Interviewer: What is the target?

Designer: A TetR family transcriptional regulator from Megasphaera, possibly just one domain of it. The site spans several helices and a loop.

Interviewer: The target sequence is: MTKGEETKEKIIRQAAGLFWAKGYTATGVQDVLTAAGVTKGSFYFYFKSKKDVGFAAADFYETQVLGMMEGFAAREGTWESFIRSVVSVMIEEAEAGHFYGCPFSVLGMEIAFTEPDLAKAFLQGLEKIRALFQKVLLRSGIAEGQAESASRFLMTAYEGYLLQYRLSKDIQWLRSMRDDLAGMKLSASRP

The starting nanobody, numbered sequentially rather than by an antibody scheme, is: QVQLVESGGGLVQVGGSLRLSCVVSGSDFINVGTGWYRQAPGKRREMVADISFLWSIKYAGSVKGRFTISRDNAKKTSYLQMNNVKPEDTGVYYCRLFSSDGYWGQGTQVTVSS

Co-folded model of the target and the binder:
């Protein structure tokens, strides 16, 4: 990795963390300069605007979150074991004081009507998570004709728990999330 | 199975610098946050710096501006760069994974001399 790429990645990581913790709108370029330890000139060499950094942050979270989930999907044989592993990472991050909810929905929701093109990048991250849920459900034996709707329901519940955690900061929402999503009955038909 | 090995400790003069390393094996490092803790003689083990899997970073107030935590996912290594060290930085430094199982290294001694 070149020295220039290290600097660019440092800017992205610091900006992404600030956006996630305190909000996109509340984070100025100066905050990013300070956090990354870079000059204004160095920042503008890589990024034309805060919005350009916003797109890079969306890509960063997509890469990190999907990379984690795909790793568990490759190792876990069932939906239950997969989702327990995923949520256990969140619980551990929250216990360390490093978890602020879902970065995609948190940021996408804030800017949905003011920066719709950037919000779409965060929405694409959510869709990729849903698609991965669908893939894991299929391998776990959910019927092909029902896996998409099951994945949409689970994605909705997933986001609902993370919203409650972000608002309350009560880690019991994450513990309930792990048990409830893992134990959810997703039968193909109802009596 | 999971093993954390700290290195880089030793004797350093007041105002000097030292870099600690923690190599992790037997874990899914890229999905786990890491932290550095320290313990001075007769005191409780205290947090120094944490870095999450998503690169959220926190520092204890006493080291903010002087210490820098980082990670290298390819090498499965966590780093603590200690600059402008003070006598109160003396202690055993422990690497930790963010994990329900609570994995810790054996520690590395840092001694700041005047």
């Amino acid at each position: 990795m070149t020295k220039g790429e290290e600097t660019k990645e440092k800017i992205i990581r610091q900006a992404a963390g600030l956006f996630w913790a305190k909000g996109y709108t509340a984070t100025g370029v100066q905050d990013v300069l300070t956090a990354a330890g870079v000059t204004k000139g160095s920042f503008y060499f890589y990024f034309k605007s805060k919005k350009d950094v916003g797109f890079a942050a969306a890509d960063f979270y997509e890469t990190q979150v999907l990379g984690m989930m795909e790793g568990f999907a490759a190792r876990e044989g069932t939906w239950e074991s997969f989702i327990r592993s995923v949520v256990s990472v969140m619980i551990e991050e929250a216990e360390a004081g490093h978890f602020y909810g879902c970065p995609f929905s948190v940021l996408g929701m804030e800017i949905a009507f003011t920066e719709p093109d950037l919000a779409k990048a965060f929405l694409q991250g959510l869709e990729k998570i849903r698609a991965l849920f669908q893939k894991v459900l299929l391998r776990s034996g959910i019927a092909e004709g029902q896996a998409e709707s099951a994945s949409r329901f689970l994605m909705t519940a997933y986001e609902g728990y993370l919203l409650q955690y972000r608002l309350s900061k009560d880690i019991q929402w994450l513990r309930s999330m792990r048990d409830d999503l893992a134990g959810m009955k997703l039968s193909a038909s109802r009596p | 199975q999971v093993q954390l090995v700290e290195s880089g400790g030793g004797l350093v003069q007041v105002g000097g610098s030292l870099r600690l390393s923690c190599v992790v094996s037997g874990s899914d490092f890229i999905n786990v946050g890491t932290g550095w803790y320290r313990q001075a003689p007769g005191k409780r083990r205290e947090m120094v710096a944490d870095i999450s899997f998503l690169w959220s970073i926190k520092y204890a107030g006493s080291v903010k501006g002087r210490f820098t935590i980082s990670r290298d996912n390819a090498k499965k290594t966590s780093y603590l760069q200690m600059n402008n060290v003070k006598p109160e930085d003396t202690g055993v430094y422990y690497c930790r994974l963010f994990s329900s199982d609570g994995y810790w290294g054996q520690g590395t001694q840092v001694t700041v001399s005047s």

Designer: Each round changes the best nanobody so far, the incumbent. All structures and binding effects are a model's informed guesses, not measurements.

Interviewer: Gain, loss or no change from p.Asp28Ser with p.Ser99Thr?

Designer: A predicted loss. In CDR1, Asp28 forms a salt bridge with target Arg75, which the shorter, neutral serine only grazes. That probably matters, although CDR3 position 99 changes too, brushing target Glu92 either way.

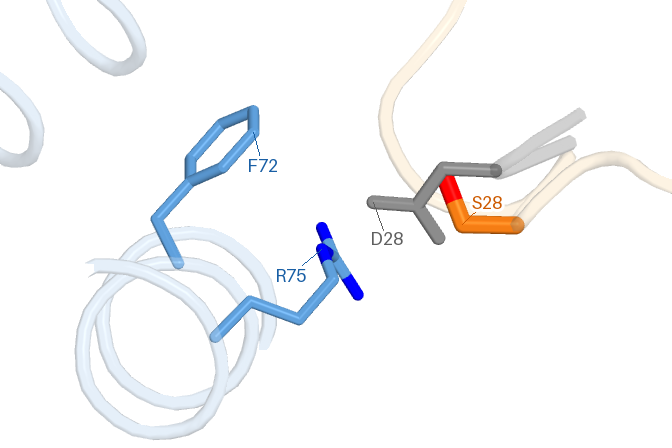
Change p.Asp28Ser near target Phe72 and Arg75, with the old side chain gray, the new orange and the target blue. In every panel, a dashed line is a polar contact in that particular model; the text counts only contacts that most of the models share.

Interviewer: Does p.Val32Phe weaken or strengthen the grip?

Designer: It weakens the modelled grip. This CDR1 valine has no steady contact, and phenylalanine merely skims target Val89 and Glu93. Meanwhile, CDR3 loses Phe98's packing on target His98 and Ser100's backbone hydrogen bond to target Glu92.

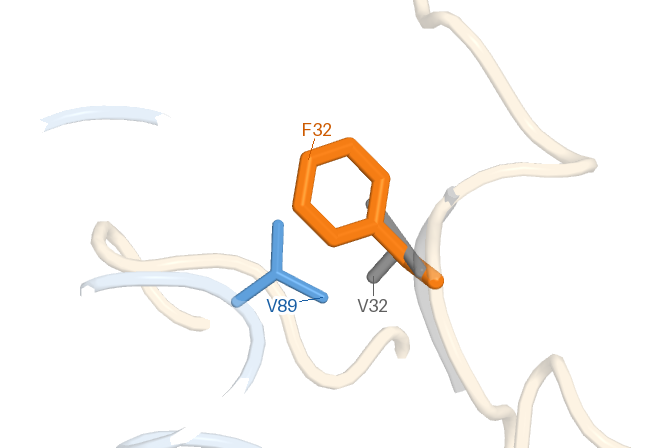
Change p.Val32Phe near target Val89.

Interviewer: Do p.Leu54Ile and p.Lys58Arg compromise recognition?

Designer: Yes, severely, in the prediction. In the incumbent's CDR2, Leu54 nestles against target Trp20, Tyr61 and Gln64, while Lys58 hydrogen-bonds to the backbone of target Gly97. The variant cannot be placed reliably, so even these conservative swaps may spoil a close fit.

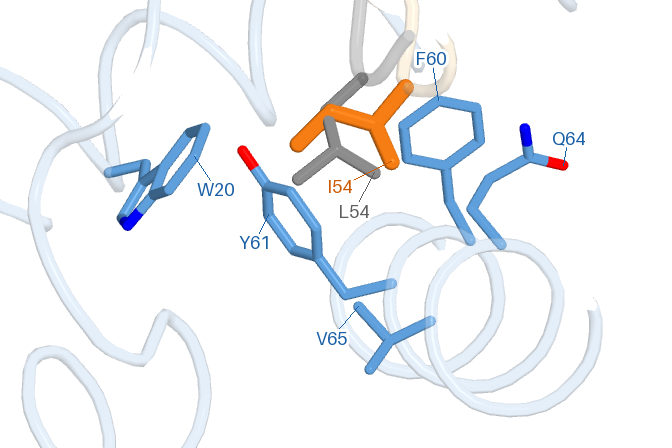
Change p.Leu54Ile among target Trp20, Tyr61 and Gln64.

Interviewer: p.Leu54Arg with p.Ile57Phe: keep or toss?

Designer: Toss; predicted binding is far worse, and the placement is uncertain. Arginine would bring charge into Leu54's largely aromatic pocket, a plausible cause. But Ile57, which only brushes the target, also grows bulkier.

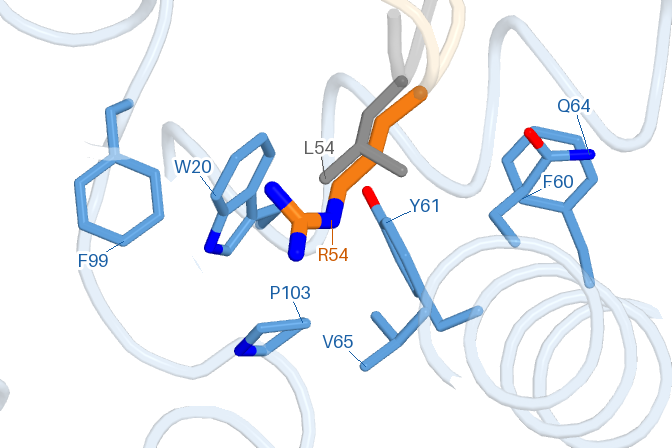
Change p.Leu54Arg among target Trp20, Phe60 and Tyr61.

Interviewer: Does p.Phe53Tyr damage the interface?

Designer: No, it is expected to benefit binding, giving a new incumbent. The CDR2 ring still rests on target Met68, Val89 and Glu93, and a backbone hydrogen bond to target Gln64 appears, though Ser100 loses its bond to target Glu92. Tyrosine may suit this mix of greasy and polar neighbours.

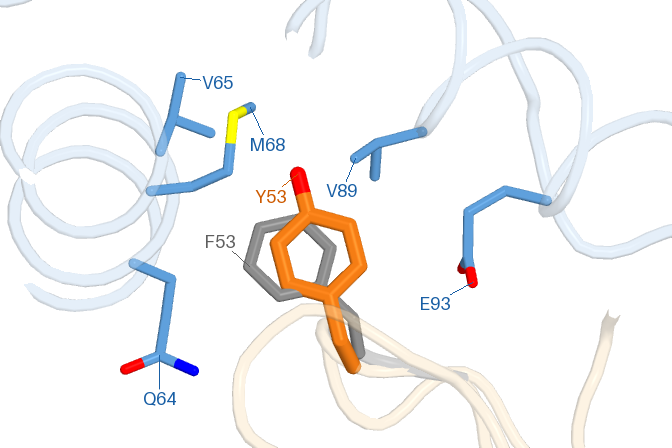
Change p.Phe53Tyr beside target Gln64, Met68, Val89 and Glu93.

Interviewer: Gain or loss from p.Trp55Tyr with p.Asp101Arg?

Designer: A predicted gain, and both carry forward. In CDR2, tyrosine lies against target Arg13 and Phe60 as tryptophan does, while CDR3 position 101 makes no lasting contact with either charge. The contacts don't explain the improvement.

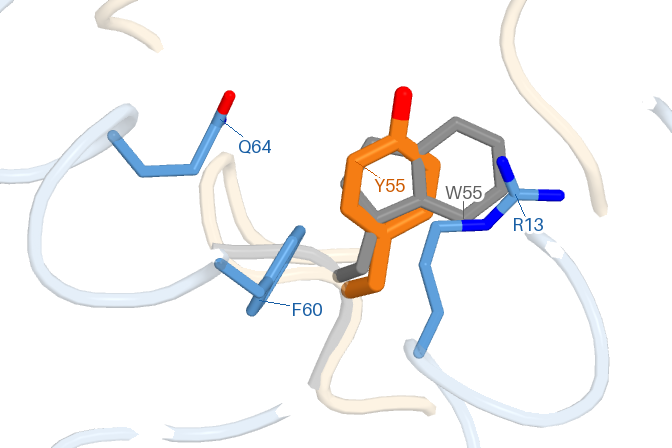
Change p.Trp55Tyr beside target Arg13 and Phe60.

Interviewer: Do p.Asp28Trp and p.Tyr53Lys weaken or strengthen the hold?

Designer: They greatly weaken the computed hold. Tryptophan leans on target Phe72 and Arg75 but forfeits the salt bridge. Lysine keeps the bond to target Gln64 but loses the ring's packing on target Val89 and Glu93. New contacts elsewhere in CDR2 apparently cannot compensate.

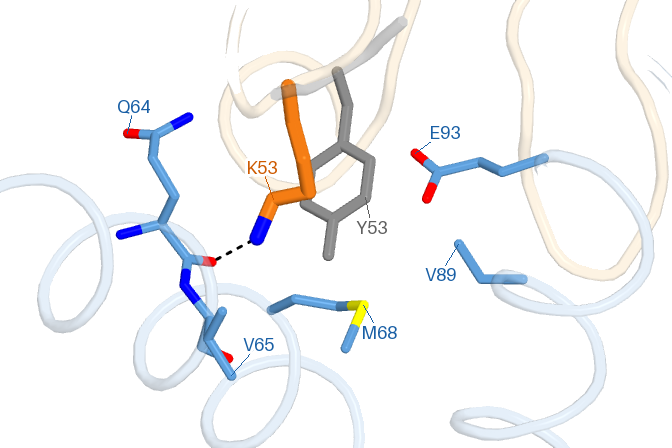
Change p.Tyr53Lys near target Gln64, Val89 and Glu93.

Interviewer: Does p.Ser100Ala compromise recognition?

Designer: Yes, predicted recognition falls sharply. Serine only grazes target Glu92, and alanine actually gains a backbone hydrogen bond there. However, nearby Phe98 lifts off target Glu93 and His98, so the cost may be indirect, through CDR3's shape.

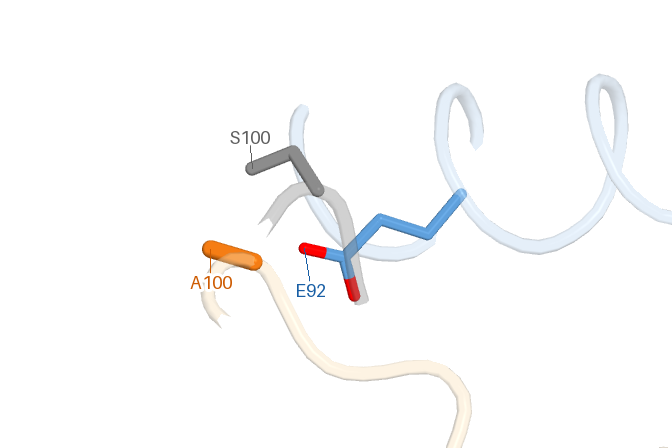
Change p.Ser100Ala near target Glu92.

Interviewer: Keep or toss p.Asn31Ser with p.Ser99Ala?

Designer: Toss; modelled binding worsens. In CDR1, serine retains asparagine's contact with target Met68 and adds target Phe72, while position 99 stays peripheral. Phe98 loses its packing on target Glu93, which may outweigh the addition.

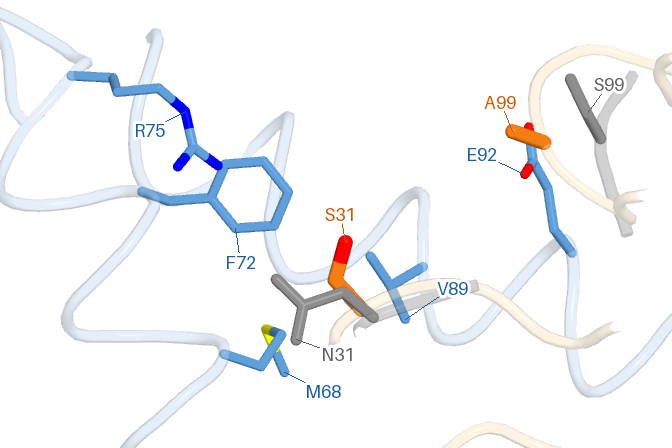
Changes p.Asn31Ser and p.Ser99Ala near target Met68, Phe72 and Glu92.

Interviewer: Do p.Tyr53Trp and p.Leu54Tyr damage the interface?

Designer: Yes, binding is predicted to suffer. Tryptophan adds packing on target Gln64 and Met68, while Tyr54 trades target Tyr61 for Val65. Binder Ser52 loses its hydrogen bond to target Glu93. Two larger rings together may crowd CDR2.

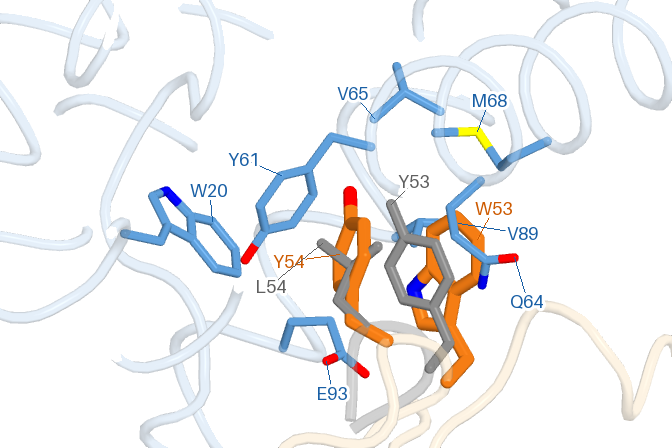
Changes p.Tyr53Trp and p.Leu54Tyr near target Trp20, Tyr61, Val65 and Met68.

Interviewer: Gain or loss from p.Ser56Lys with p.Ser99Lys?

Designer: A computed loss. Lys56 reaches target Tyr100 but gives up serine's hydrogen bonds to target His98. Lys99 settles against target Glu92, yet Phe98 leaves target Glu93 and His98. The long side chains seem to disrupt more than they add.

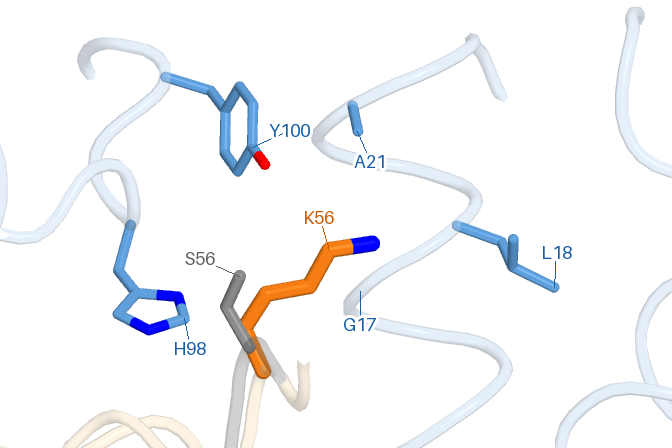
Change p.Ser56Lys near target His98 and Tyr100.

Interviewer: Do p.Asp50Gly and p.Lys58Asn weaken or strengthen the grip?

Designer: They strengthen the predicted grip, and both join the incumbent. Glycine gives up Asp50's hydrogen bond to target His98, while Asn58 bonds to the backbone of target Ala96 instead of Gly97. The nanobody shifts: Ile30 gains a backbone bond to target Gln64, and framework Met47 meets target Ala96. Smaller CDR2 side chains may allow this reseating, though neither earns credit alone.

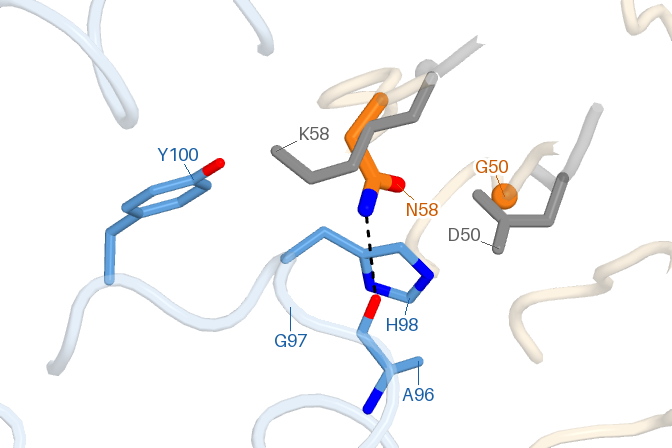
Changes p.Lys58Asn and p.Asp50Gly beside target Ala96, Gly97 and His98.

Interviewer: Do p.Leu54Gly and p.Ser100Ala compromise recognition?

Designer: Yes, drastically in the model, which finds no convincing arrangement. The incumbent's Leu54 now also touches target Val65 and Pro103, and Ser100 sits against target Phe72 and Ser85. Glycine would empty the leucine's pocket, but the alanine already looks costly from its earlier round.

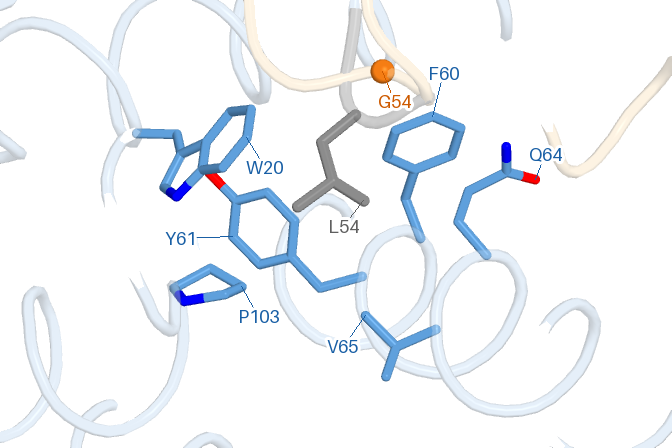
Change p.Leu54Gly, laid onto the earlier design's pose, among target Trp20, Tyr61, Val65 and Pro103.

Interviewer: p.Leu54Gly with p.Ser56Glu: keep or toss?

Designer: Toss; expected binding is far worse, with no dependable placement. Besides removing the leucine, this puts a longer, charged residue where Ser56 tucks against target Gly17, Trp20 and Tyr100. Either could be responsible.

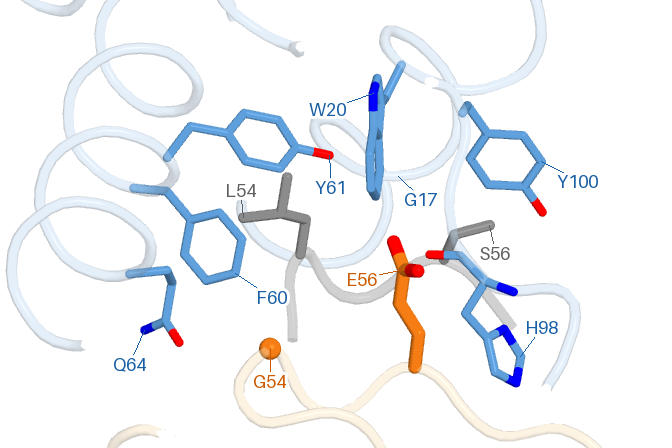
Changes p.Leu54Gly and p.Ser56Glu near target Gly17, Trp20, Tyr61 and Tyr100.

Interviewer: Does p.Val32Phe damage the interface of this incumbent?

Designer: No, here it is predicted to help, and it stays. Where valine makes no steady contact, phenylalanine now packs against target Met68, Phe72 and Val89, though Asn31 leaves target Gln64. The intervening changes and shifted pose presumably bring this hydrophobic patch within reach, so the same change fares differently.

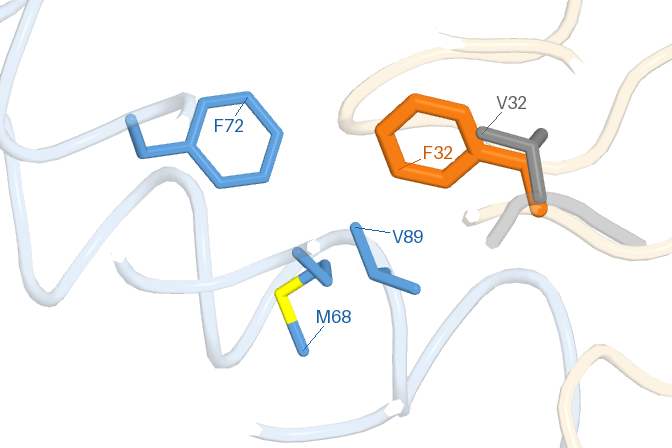
Change p.Val32Phe against target Met68, Phe72 and Val89.

Interviewer: Gain or loss from p.Phe32Leu with p.Ser52Leu?

Designer: A large predicted loss, leaving the binding position unresolved. Leucine may fill Phe32's patch less well, or be too bulky where little Ser52 meets target His98. This round cannot separate the two.

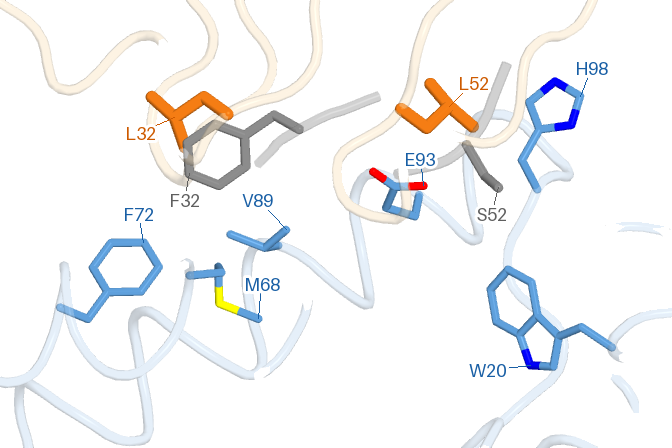
Changes p.Ser52Leu and p.Phe32Leu near target Met68, Phe72, Val89 and His98.

Interviewer: Do p.Leu54Tyr and p.Ile57Thr weaken or strengthen the hold?

Designer: They weaken the modelled hold. Tyr54 gains target Phe60 but loses Pro103, and position 57 remains marginal. Tyr55 leaves target Phe60, while Ile30 and Tyr53 lose backbone bonds to target Gln64 and Glu93 respectively. The larger ring may displace its neighbours.

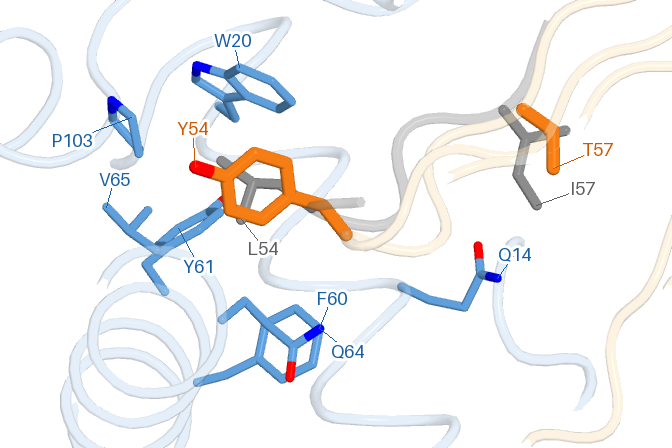
Changes p.Leu54Tyr and p.Ile57Thr near target Gln14, Trp20, Phe60 and Pro103.

Interviewer: Which design is best overall?

Designer: The one carrying p.Val32Phe, p.Asp50Gly, p.Phe53Tyr, p.Trp55Tyr, p.Lys58Asn and p.Asp101Arg. It is predicted to bind far better than the start, with a confidently modelled interface.

Its sequence is: QVQLVESGGGLVQVGGSLRLSCVVSGSDFINFGTGWYRQAPGKRREMVAGISYLYSINYAGSVKGRFTISRDNAKKTSYLQMNNVKPEDTGVYYCRLFSSRGYWGQGTQVTVSS

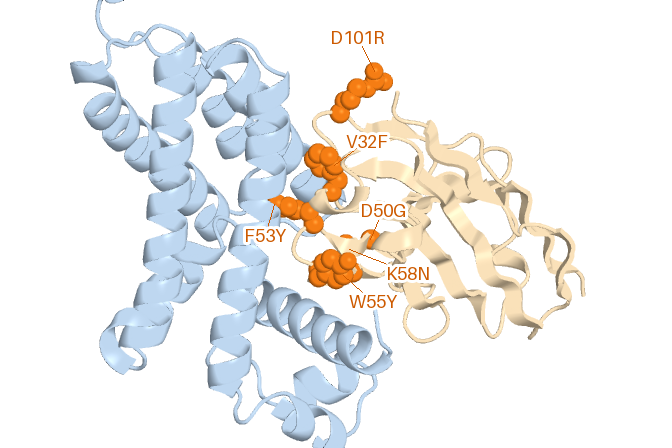
The final complex, with the target pale blue, the binder pale orange and side chains differing from the start as orange spheres.

Interviewer: What does this target want from a binder?

Designer: The predictions favor a hydrophobic centre with polar edges. In CDR2, that means Leu54 in the pocket around target Trp20 and Tyr61, Tyr53 by target Gln64 and Glu93, and an aromatic at 55 against target Arg13 and Phe60. Compact residues at 50, 52, 56 and 58 seem to suit the surface around target His98.

In CDR1, they favor Asp28 pairing with target Arg75 and, once the pose allows, Phe32 on target Met68, Phe72 and Val89. In CDR3, Phe98 lies across target Glu93 and His98, Arg96 forms a salt bridge with target Glu92, and serine is preferred to alanine at 100.

They argue against replacing Leu54, putting long charged residues at 53 or 56, or losing the Asp28 salt bridge, though that evidence comes from paired changes. They also caution against gaining a contact at the expense of a neighbour's packing or hydrogen bonds.